# Antibody edits at a helix of an Enterococcus thioredoxin domain

A glutamate sits in the middle of the binding site, on a helix near the C-terminus of a thioredoxin domain-containing protein from Enterococcus mundtii. The binder is an antibody Fv. All structures and binding outcomes here are predictions, with no measurement behind them.

Target sequence: MVYIGRPTCPDCHEFEPVLRDVLNDASEKIFYYNTDEARKIDSKKLDDIAENLSIDAVPTLIKISDGEVIYKKSGKQTKASILEFLHFGDNGKEHESG

Starting design: VH: QVQLQQSGADLVRPGASVKLSCTASGFTFTSYHMHWVKQRPEQGLEWIGRIDPEDGETKYAPKFQDKATLTADTSSNTAYLQLSSLTSEDTAVYYCGRLYGKDSWGQGTTLTVSS VL: DIVMTQSQKLMSTSVGDRVSITCKASQIINNNVAWYQQKPGQSPKPLIYLASTRQTGVPDRFTGSGSGTDFTLTINNVQSDDLADYFCLQYGSFPLTFGAGTKLELK

Predicted structure:
Amino acid sequence: MVYIGRPTCPDCHEFEPVLRDVLNDASEKIFYYNTDEARKIDSKKLDDIAENLSIDAVPTLIKISDGEVIYKKSGKQTKASILEFLHFGDNGKEHESG
Amino acid sequence: QVQLQQSGADLVRPGASVKLSCTASGFTFTSYHMHWVKQRPEQGLEWIGRIDPEDGETKYAPKFQDKATLTADTSSNTAYLQLSSLTSEDTAVYYCGRLYGKDSWGQGTTLTVSS
Amino acid sequence: DIVMTQSQKLMSTSVGDRVSITCKASQIINNNVAWYQQKPGQSPKPLIYLASTRQTGVPDRFTGSGSGTDFTLTINNVQSDDLADYFCLQYGSFPLTFGAGTKLELK
């Protein structure tokens, strides 16, 4: 599971505590894609990734399996929606530490 | 203590509509989806849909898309299942519940649709 | 829709036995499988979620296992209080789907 966000986003500030609480309770980890840092490193690569994954807003949650986005939730999510997202569309192939 | 208290048994005529209720206590109502499940002896358990009480977002099983309407009232911690155009096929026990881990089910509401 | 098949509709057992109730998914799913116990006139009682995690208060003699398409609820040291219907649920894909159930009875 990948969380796409940035520290400079007000909606991300509201969302991140909710996401953290759910992940801590479930003892699960995610990959965080920080778009502020990605822009500093290579803004063209960021734009290409966002276009290829059809990411048009932050915060966004995605699940990727075999190189494809299999589930996506854009915008702030409720605790109930994050819990649902954790349990749906997961083929068990997406998790890596780090 | 988590509790889901459902409305009492109901007897209705074909063609009518009915609204079943599920009142939550012992947990934050807006933090969890509320699911609805239909049970008939021959058909087993069937998932109807779920609602997010915080923003009203719903998801339905395709076979219930035109039959069921889910709503929630956060001021009373109550979720509702409305069934329309009732037929004998709607005679069943209906459950509300939290699913996906710390599950809790209501006691069920028996609906009888009688000609 | 994902079909959850419980091929055994009725199982006869004795107190103290070990019983395995199976549930097969029509396609590969993750461990998003739950098990429920239901007695006549009662709502389903949650037993297991995430294929193998016991709900609070469920005795250790109930264990869940499996992955992919094959999931199993095992009851060790069957008690007379365990006589009930048992249902699996997949919640990894919409719509959520239940197995048809397995009734456990004493010989």

The prefixes H: and L: mark the antibody's heavy and light chains, each numbered sequentially. Unprefixed residues belong to the target.

The central glutamate, Glu84, shares its helix with Lys79, Ala80, Ser81, Leu83 and His87. Thr78 precedes the helix, and a loop from Phe88 to Asn91 follows it. The heavy chain mainly covers the beginning of this stretch and the light chain the end. Each mutant is compared with the parent sequence, the best design up to that point.

## 1. L:Y91H

With L:Y91H, predicted binding comes out about equal to the parent's. In CDR-L3, L:Tyr91 packs against His87, whereas the histidine hydrogen-bonds to the backbones of His87 and Gly89. Meanwhile L:Asn32 shifts from His87 to Gly89, and L:Gly92 loses its bond to Gly89. Gains and losses appear to cancel, and the parent stays.

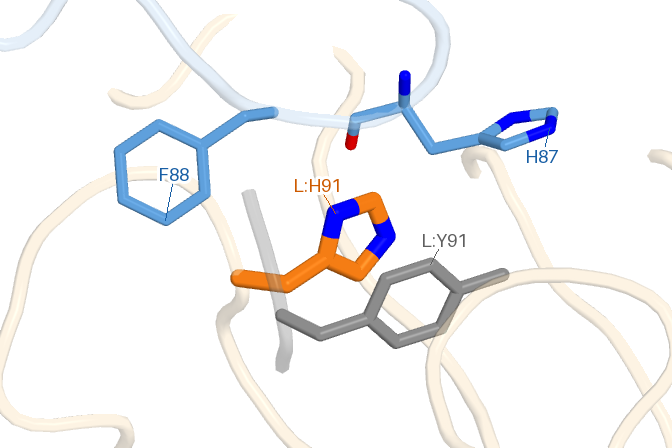
L:Y91H near His87 and Phe88, with the old side chain gray, the new one orange and target residues blue. The close-ups each come from a single predicted structure, whose polar contacts are dashed; some don't hold up in repeat predictions, and the text doesn't count them.

## 2. H:R50G

On this prediction, H:R50G would weaken binding. H:Arg50 in CDR-H2 forms a salt bridge with Glu84, although it also lies near the like-charged Lys73. Glycine cannot supply that bridge, and the mutant has no reliable pose. The attraction probably outweighs the repulsion, and arginine stays.

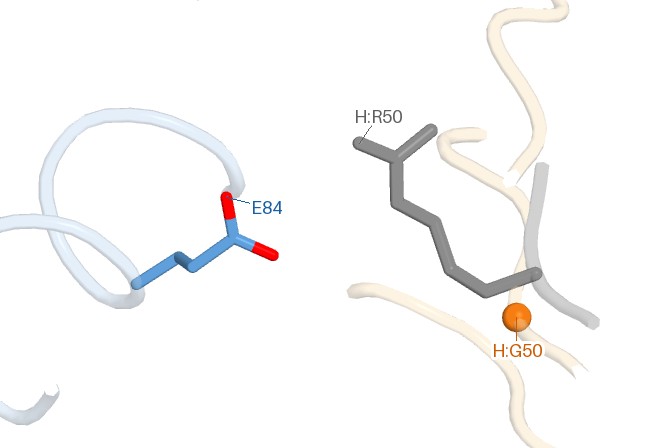
H:R50G beside Glu84.

## 3. H:Y32H

In the presence of H:Y32H, modelled binding appears diminished. H:Tyr32 in CDR-H1 rests on Leu83, and with histidine the complex cannot be placed with confidence. A smaller, more polar ring may cover the leucine less well. Tyrosine is retained.

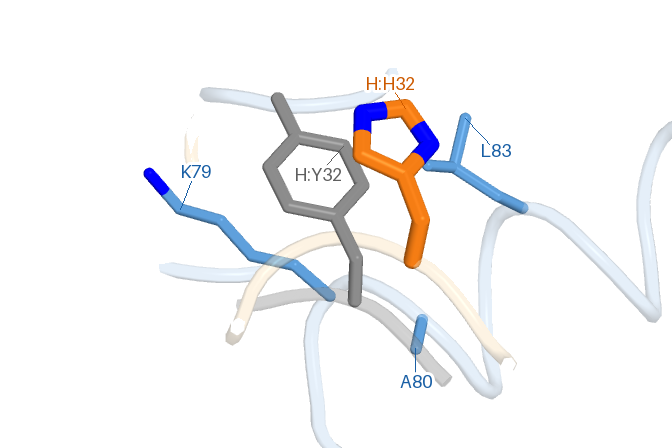
H:Y32H with Lys79, Ala80 and Leu83.

## 4. L:F94L

L:F94L probably gives a worse binder, according to the prediction. L:Phe94 in CDR-L3 packs against Glu84 and Phe88, while the leucine mutant yields no dependable pose. Leucine is hydrophobic but lacks a flat aromatic face, which may be what this surface needs. The edit is dropped.

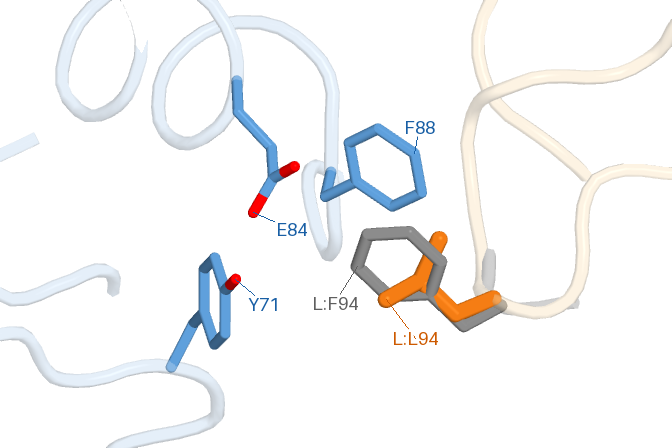
L:F94L laid onto the parent's pose, with Tyr71, Glu84 and Phe88.

## 5. H:S31D

With H:S31D, computed binding comes out stronger than for the parent. H:Ser31 in CDR-H1 packs on Lys79 and shares a backbone hydrogen bond with Ala80. Aspartate keeps both interactions and adds a salt bridge to Lys79, the likely source of the gain. This mutant becomes the parent sequence.

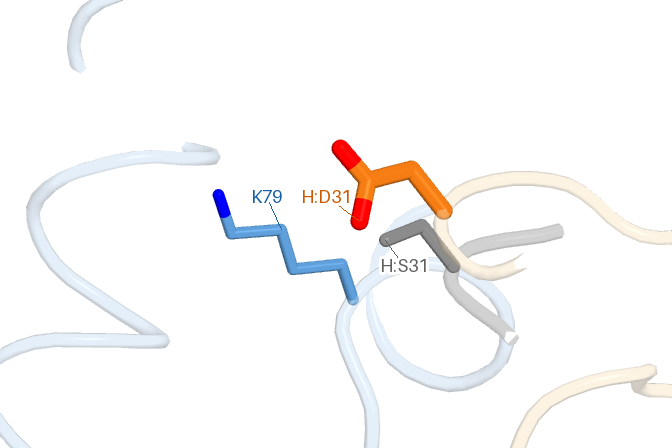
H:S31D beside Lys79.

## 6. L:I29V

On this prediction, L:I29V would leave binding about the same. Neither isoleucine nor valine at this CDR-L1 position makes steady contact with the target, so one carbon fewer plausibly matters little. Elsewhere, H:Arg50 is no longer close to Lys73, without evident benefit. The parent is unchanged.

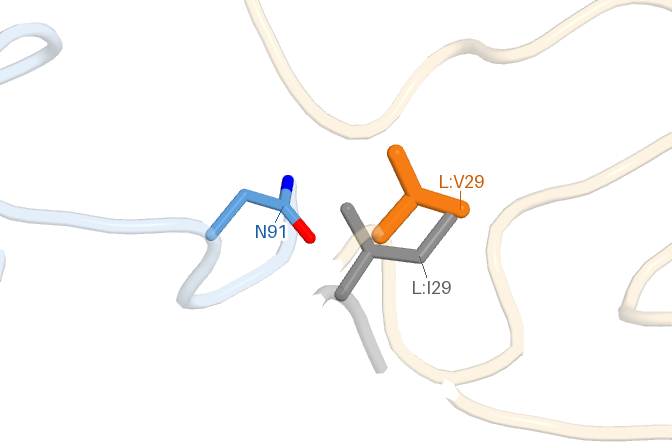
L:I29V near Asn91.

## 7. H:Y100N

In the presence of H:Y100N, predicted binding appears largely unaffected. H:Tyr100 in CDR-H3 packs on His87 and Phe88, whereas asparagine only grazes Leu83 and His87. New packing between L:Ile2 and Asn91 may compensate, but the contacts do not fully explain why losing the ring costs so little. Tyrosine stays.

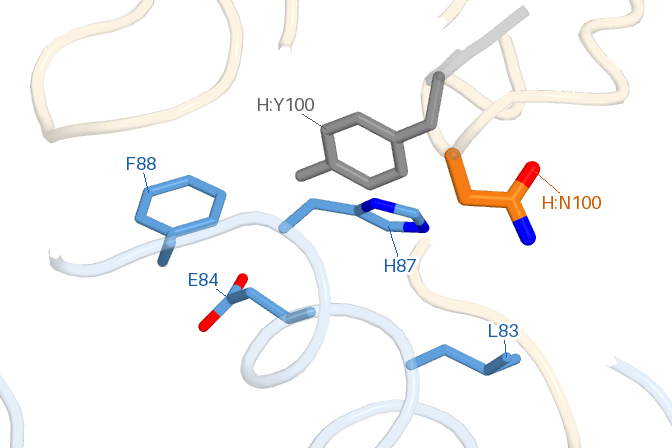
H:Y100N with Leu83, Glu84, His87 and Phe88.

## 8. H:D31Y

H:D31Y is predicted to make a far worse binder. H:Asp31 provides packing and a salt bridge at Lys79, along with the backbone bond to Ala80. Tyrosine removes the charge and adds bulk that may be hard to accommodate, and no trustworthy pose emerges. The edit is discarded.

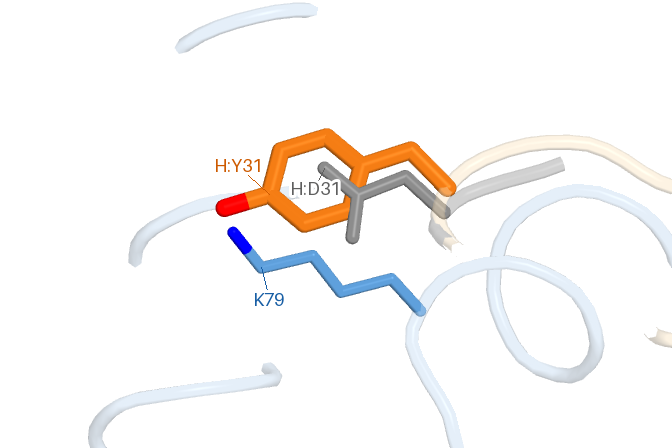
H:D31Y laid onto the parent's pose, beside Lys79.

## 9. H:D31T

With H:D31T, modelled binding comes out far weaker than for the parent. Threonine cannot form the salt bridge to Lys79, and the pose is uncertain. Charge may not be the whole explanation, since neutral serine supported a defined pose here. Threonine's branch next to the backbone may also fit poorly. Aspartate stays.

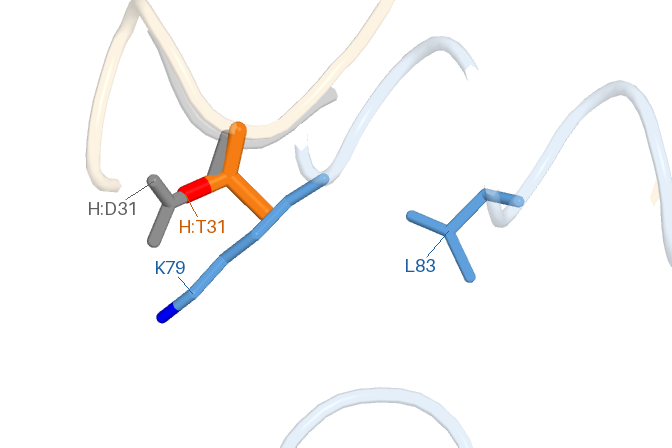
H:D31T with Lys79 and Leu83.

## 10. L:F94D

On this prediction, L:F94D would make binding much weaker. The ring that packs on Glu84 and Phe88 gives way to a short carboxylate, and the mutant has no convincing placement. Lost packing is probably compounded by repulsion from Glu84. Phenylalanine is kept.

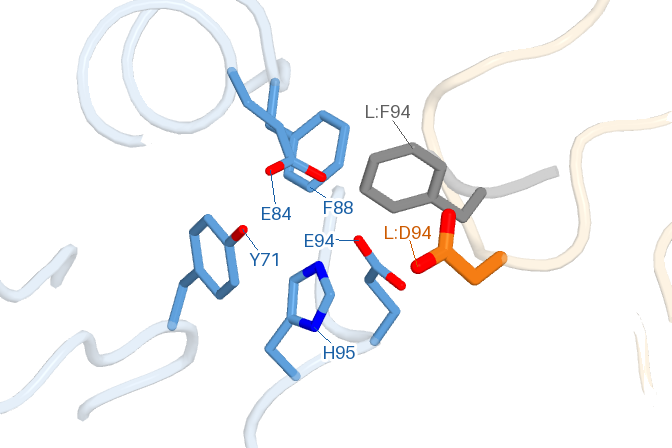
L:F94D with Tyr71, Glu84, Phe88, Glu94 and His95.

## 11. L:I29N

In the presence of L:I29N, computed binding appears essentially unchanged. Where isoleucine has no steady contact, asparagine brushes Asn91, and the backbone of L:Ile28 gains a hydrogen bond to the same residue. These peripheral contacts are probably exposed to competing water and so add little. The edit is not carried forward.

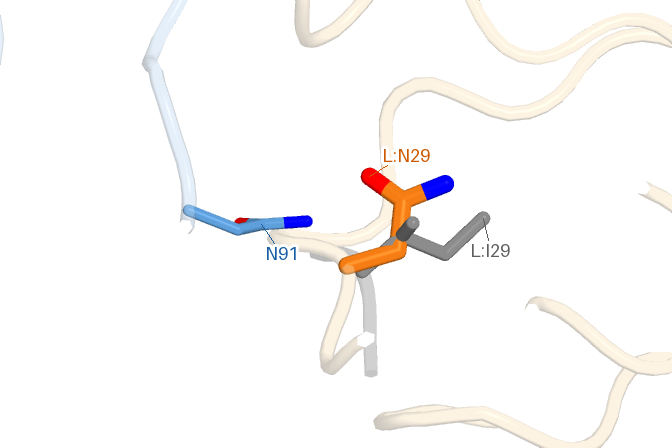
L:I29N near Asn91.

## 12. L:F94L with H:Asp31 in place

L:F94L is predicted to give a worse binder in this parent too. The phenylalanine ring on Glu84 and Phe88 is removed, and the pose is again unresolved. The improvement in CDR-H1 apparently does not make that ring dispensable, and the parent stands.

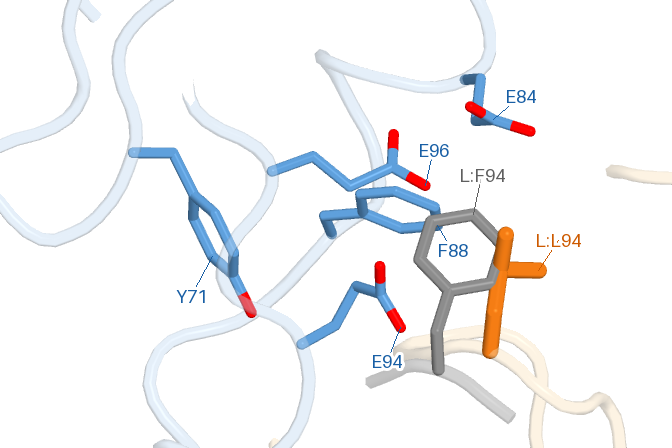
L:F94L with Tyr71, Glu84, Phe88, Glu94 and Glu96.

## 13. H:H33R

With H:H33R, predicted binding comes out far weaker than for the parent. H:His33 in CDR-H1 packs on Ala80 and Glu84 and hydrogen-bonds to the latter. Arginine could in principle pair with Glu84, yet no reliable pose results. It may be too long for this space, or unwelcome so near H:Arg50. Histidine is retained.

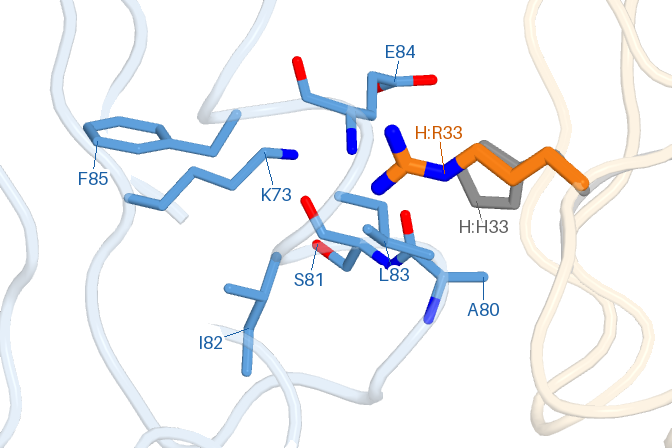
H:H33R laid onto the parent's pose, with Lys73 and the stretch from Ala80 to Phe85.

## 14. L:G92A

On this prediction, L:G92A would make little difference to binding. L:Gly92 in CDR-L3 has a backbone hydrogen bond with Gly89, which alanine exchanges for light contact with Phe88, Gly89 and Asn91. That bond therefore seems dispensable. The parent is unchanged.

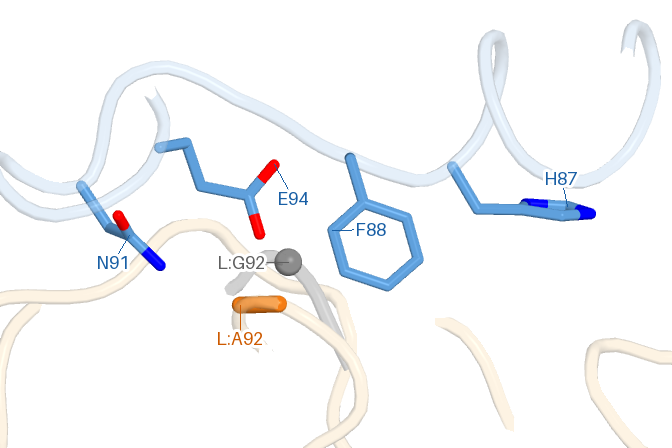
L:G92A with His87, Phe88, Asn91 and Glu94.

## 15. L:Y91D

In the presence of L:Y91D, modelled binding appears enhanced. Tyrosine only packs on His87, while aspartate also hydrogen-bonds to it through both side chain and backbone. L:Asn32 gains a bond to His87, H:Tyr100 gains one to Glu84, and H:Asp55 now packs on Thr78. The L:Gly92 bond to Gly89 and the L:Leu96 packing on Phe88 are lost.

A carboxylate is a good acceptor for a histidine NH. This pairing may explain why aspartate helps where histidine, which bonded to the target's backbone, did not, although the wider rearrangement could contribute. The mutant becomes the parent sequence.

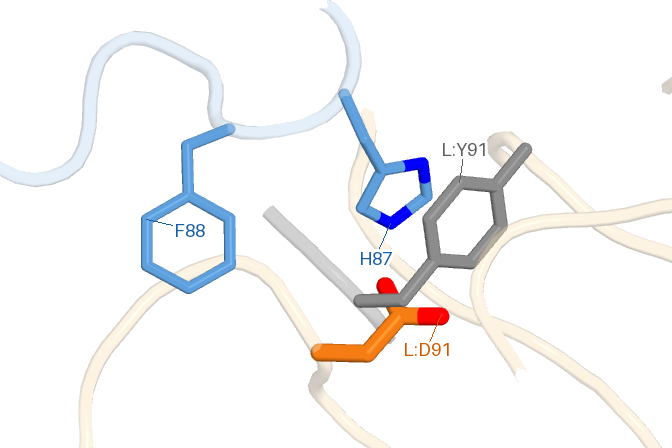
L:Y91D with His87 and Phe88.

## 16. L:F94Y

L:F94Y probably makes a better binder, by this prediction. Tyrosine preserves the ring's packing on Glu84 and Phe88 and adds a hydrogen bond to Glu84, while H:His33 and H:Tyr100 lose theirs to that residue. Taken with the leucine and aspartate mutants, this suggests that the position favors an aromatic ring, improved by a well-placed hydroxyl. The edit joins H:S31D and L:Y91D in the parent sequence.

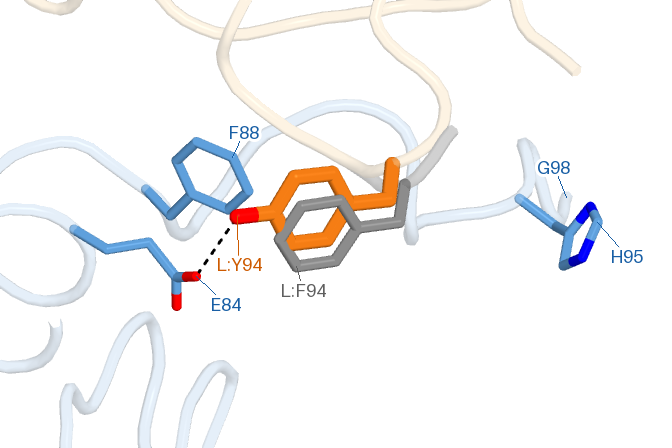
L:F94Y with Glu84, Phe88, His95 and Gly98.

## 17. L:G92I

With L:G92I, computed binding comes out about level with the parent. Glycine now only skims Phe88 and Gly89. Isoleucine packs on Gly89 and restores the backbone bond to it, and L:Leu96 regains its packing on Phe88. The contacts do not explain why these additions bring no benefit. Glycine stays.

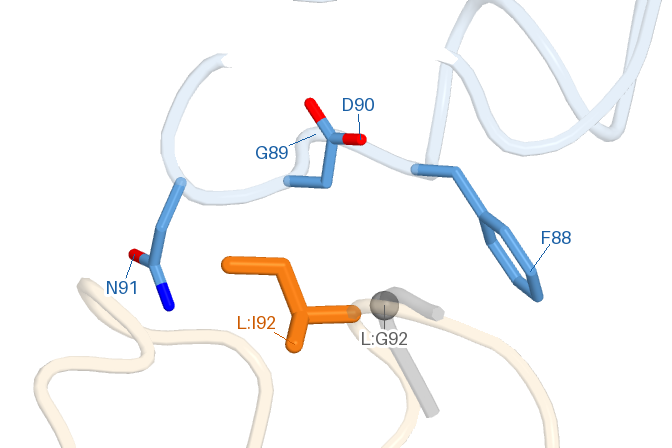
L:G92I with Phe88, Gly89, Asp90 and Asn91.

## 18. H:Y100S

On this prediction, H:Y100S would weaken binding. In this parent H:Tyr100 packs on Glu84, His87 and Phe88. Serine reaches only His87, and added packing there by L:Asn32 seems insufficient to compensate. Asparagine was tolerated in an earlier parent, so the loss may reflect serine's smaller size or a greater role for the ring in the rearranged interface. Tyrosine is kept.

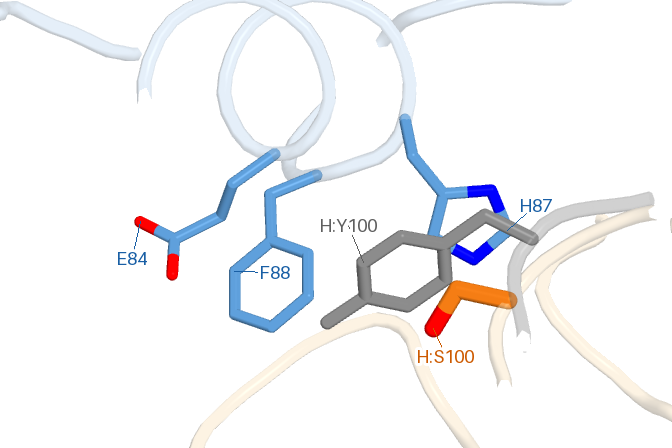
H:Y100S with Glu84, His87 and Phe88.

## Final design

The best design overall is mutant 16, carrying H:S31D, L:Y91D and L:F94Y. It is predicted to bind far better than the starting design, and its interface is modelled with moderate confidence.

Final sequence: VH: QVQLQQSGADLVRPGASVKLSCTASGFTFTDYHMHWVKQRPEQGLEWIGRIDPEDGETKYAPKFQDKATLTADTSSNTAYLQLSSLTSEDTAVYYCGRLYGKDSWGQGTTLTVSS VL: DIVMTQSQKLMSTSVGDRVSITCKASQIINNNVAWYQQKPGQSPKPLIYLASTRQTGVPDRFTGSGSGTDFTLTINNVQSDDLADYFCLQDGSYPLTFGAGTKLELK

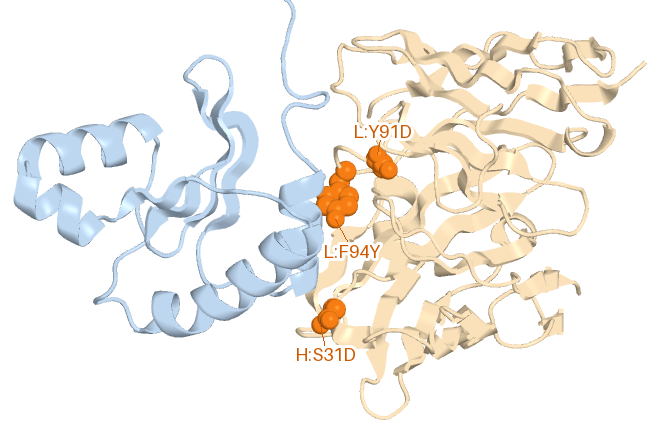
The whole final complex, with the target pale blue, the binder pale orange and side chains that differ from the start as orange spheres.

## What the target wants from a binder

The predictions favor an interface centered on Glu84, His87 and Phe88. Glu84 is best served by the positive charge of H:Arg50 and by L:Tyr94, which offers a hydrogen bond while its ring also covers Phe88. His87 favors polar partners, here L:Asp91 and L:Asn32. H:Tyr100 spans all three target residues, although the case for its ring is less firm.

At the start of the helix, the predictions favor a short acidic side chain at H:31, next to Lys79. The salt bridge seen when that aspartate was introduced is absent from the final model, so its role remains uncertain. H:Tyr32 suits Leu83, and the compact H:His33 fits against Ala80 and Glu84. H:Asp52, H:Glu54 and H:Asp55 contact Thr78, but none was varied.

The predictions argue against leucine or aspartate at L:94, tyrosine or threonine at H:31, histidine at H:32, arginine at H:33, glycine at H:50 and serine at H:100. L:29 and L:92 tolerate the substitutions tried, and extra contacts with the loop from Gly89 to Asn91 bring no clear predicted gain. The favored edits give a charged or polar residue of the helix a complementary partner while preserving the packing against it.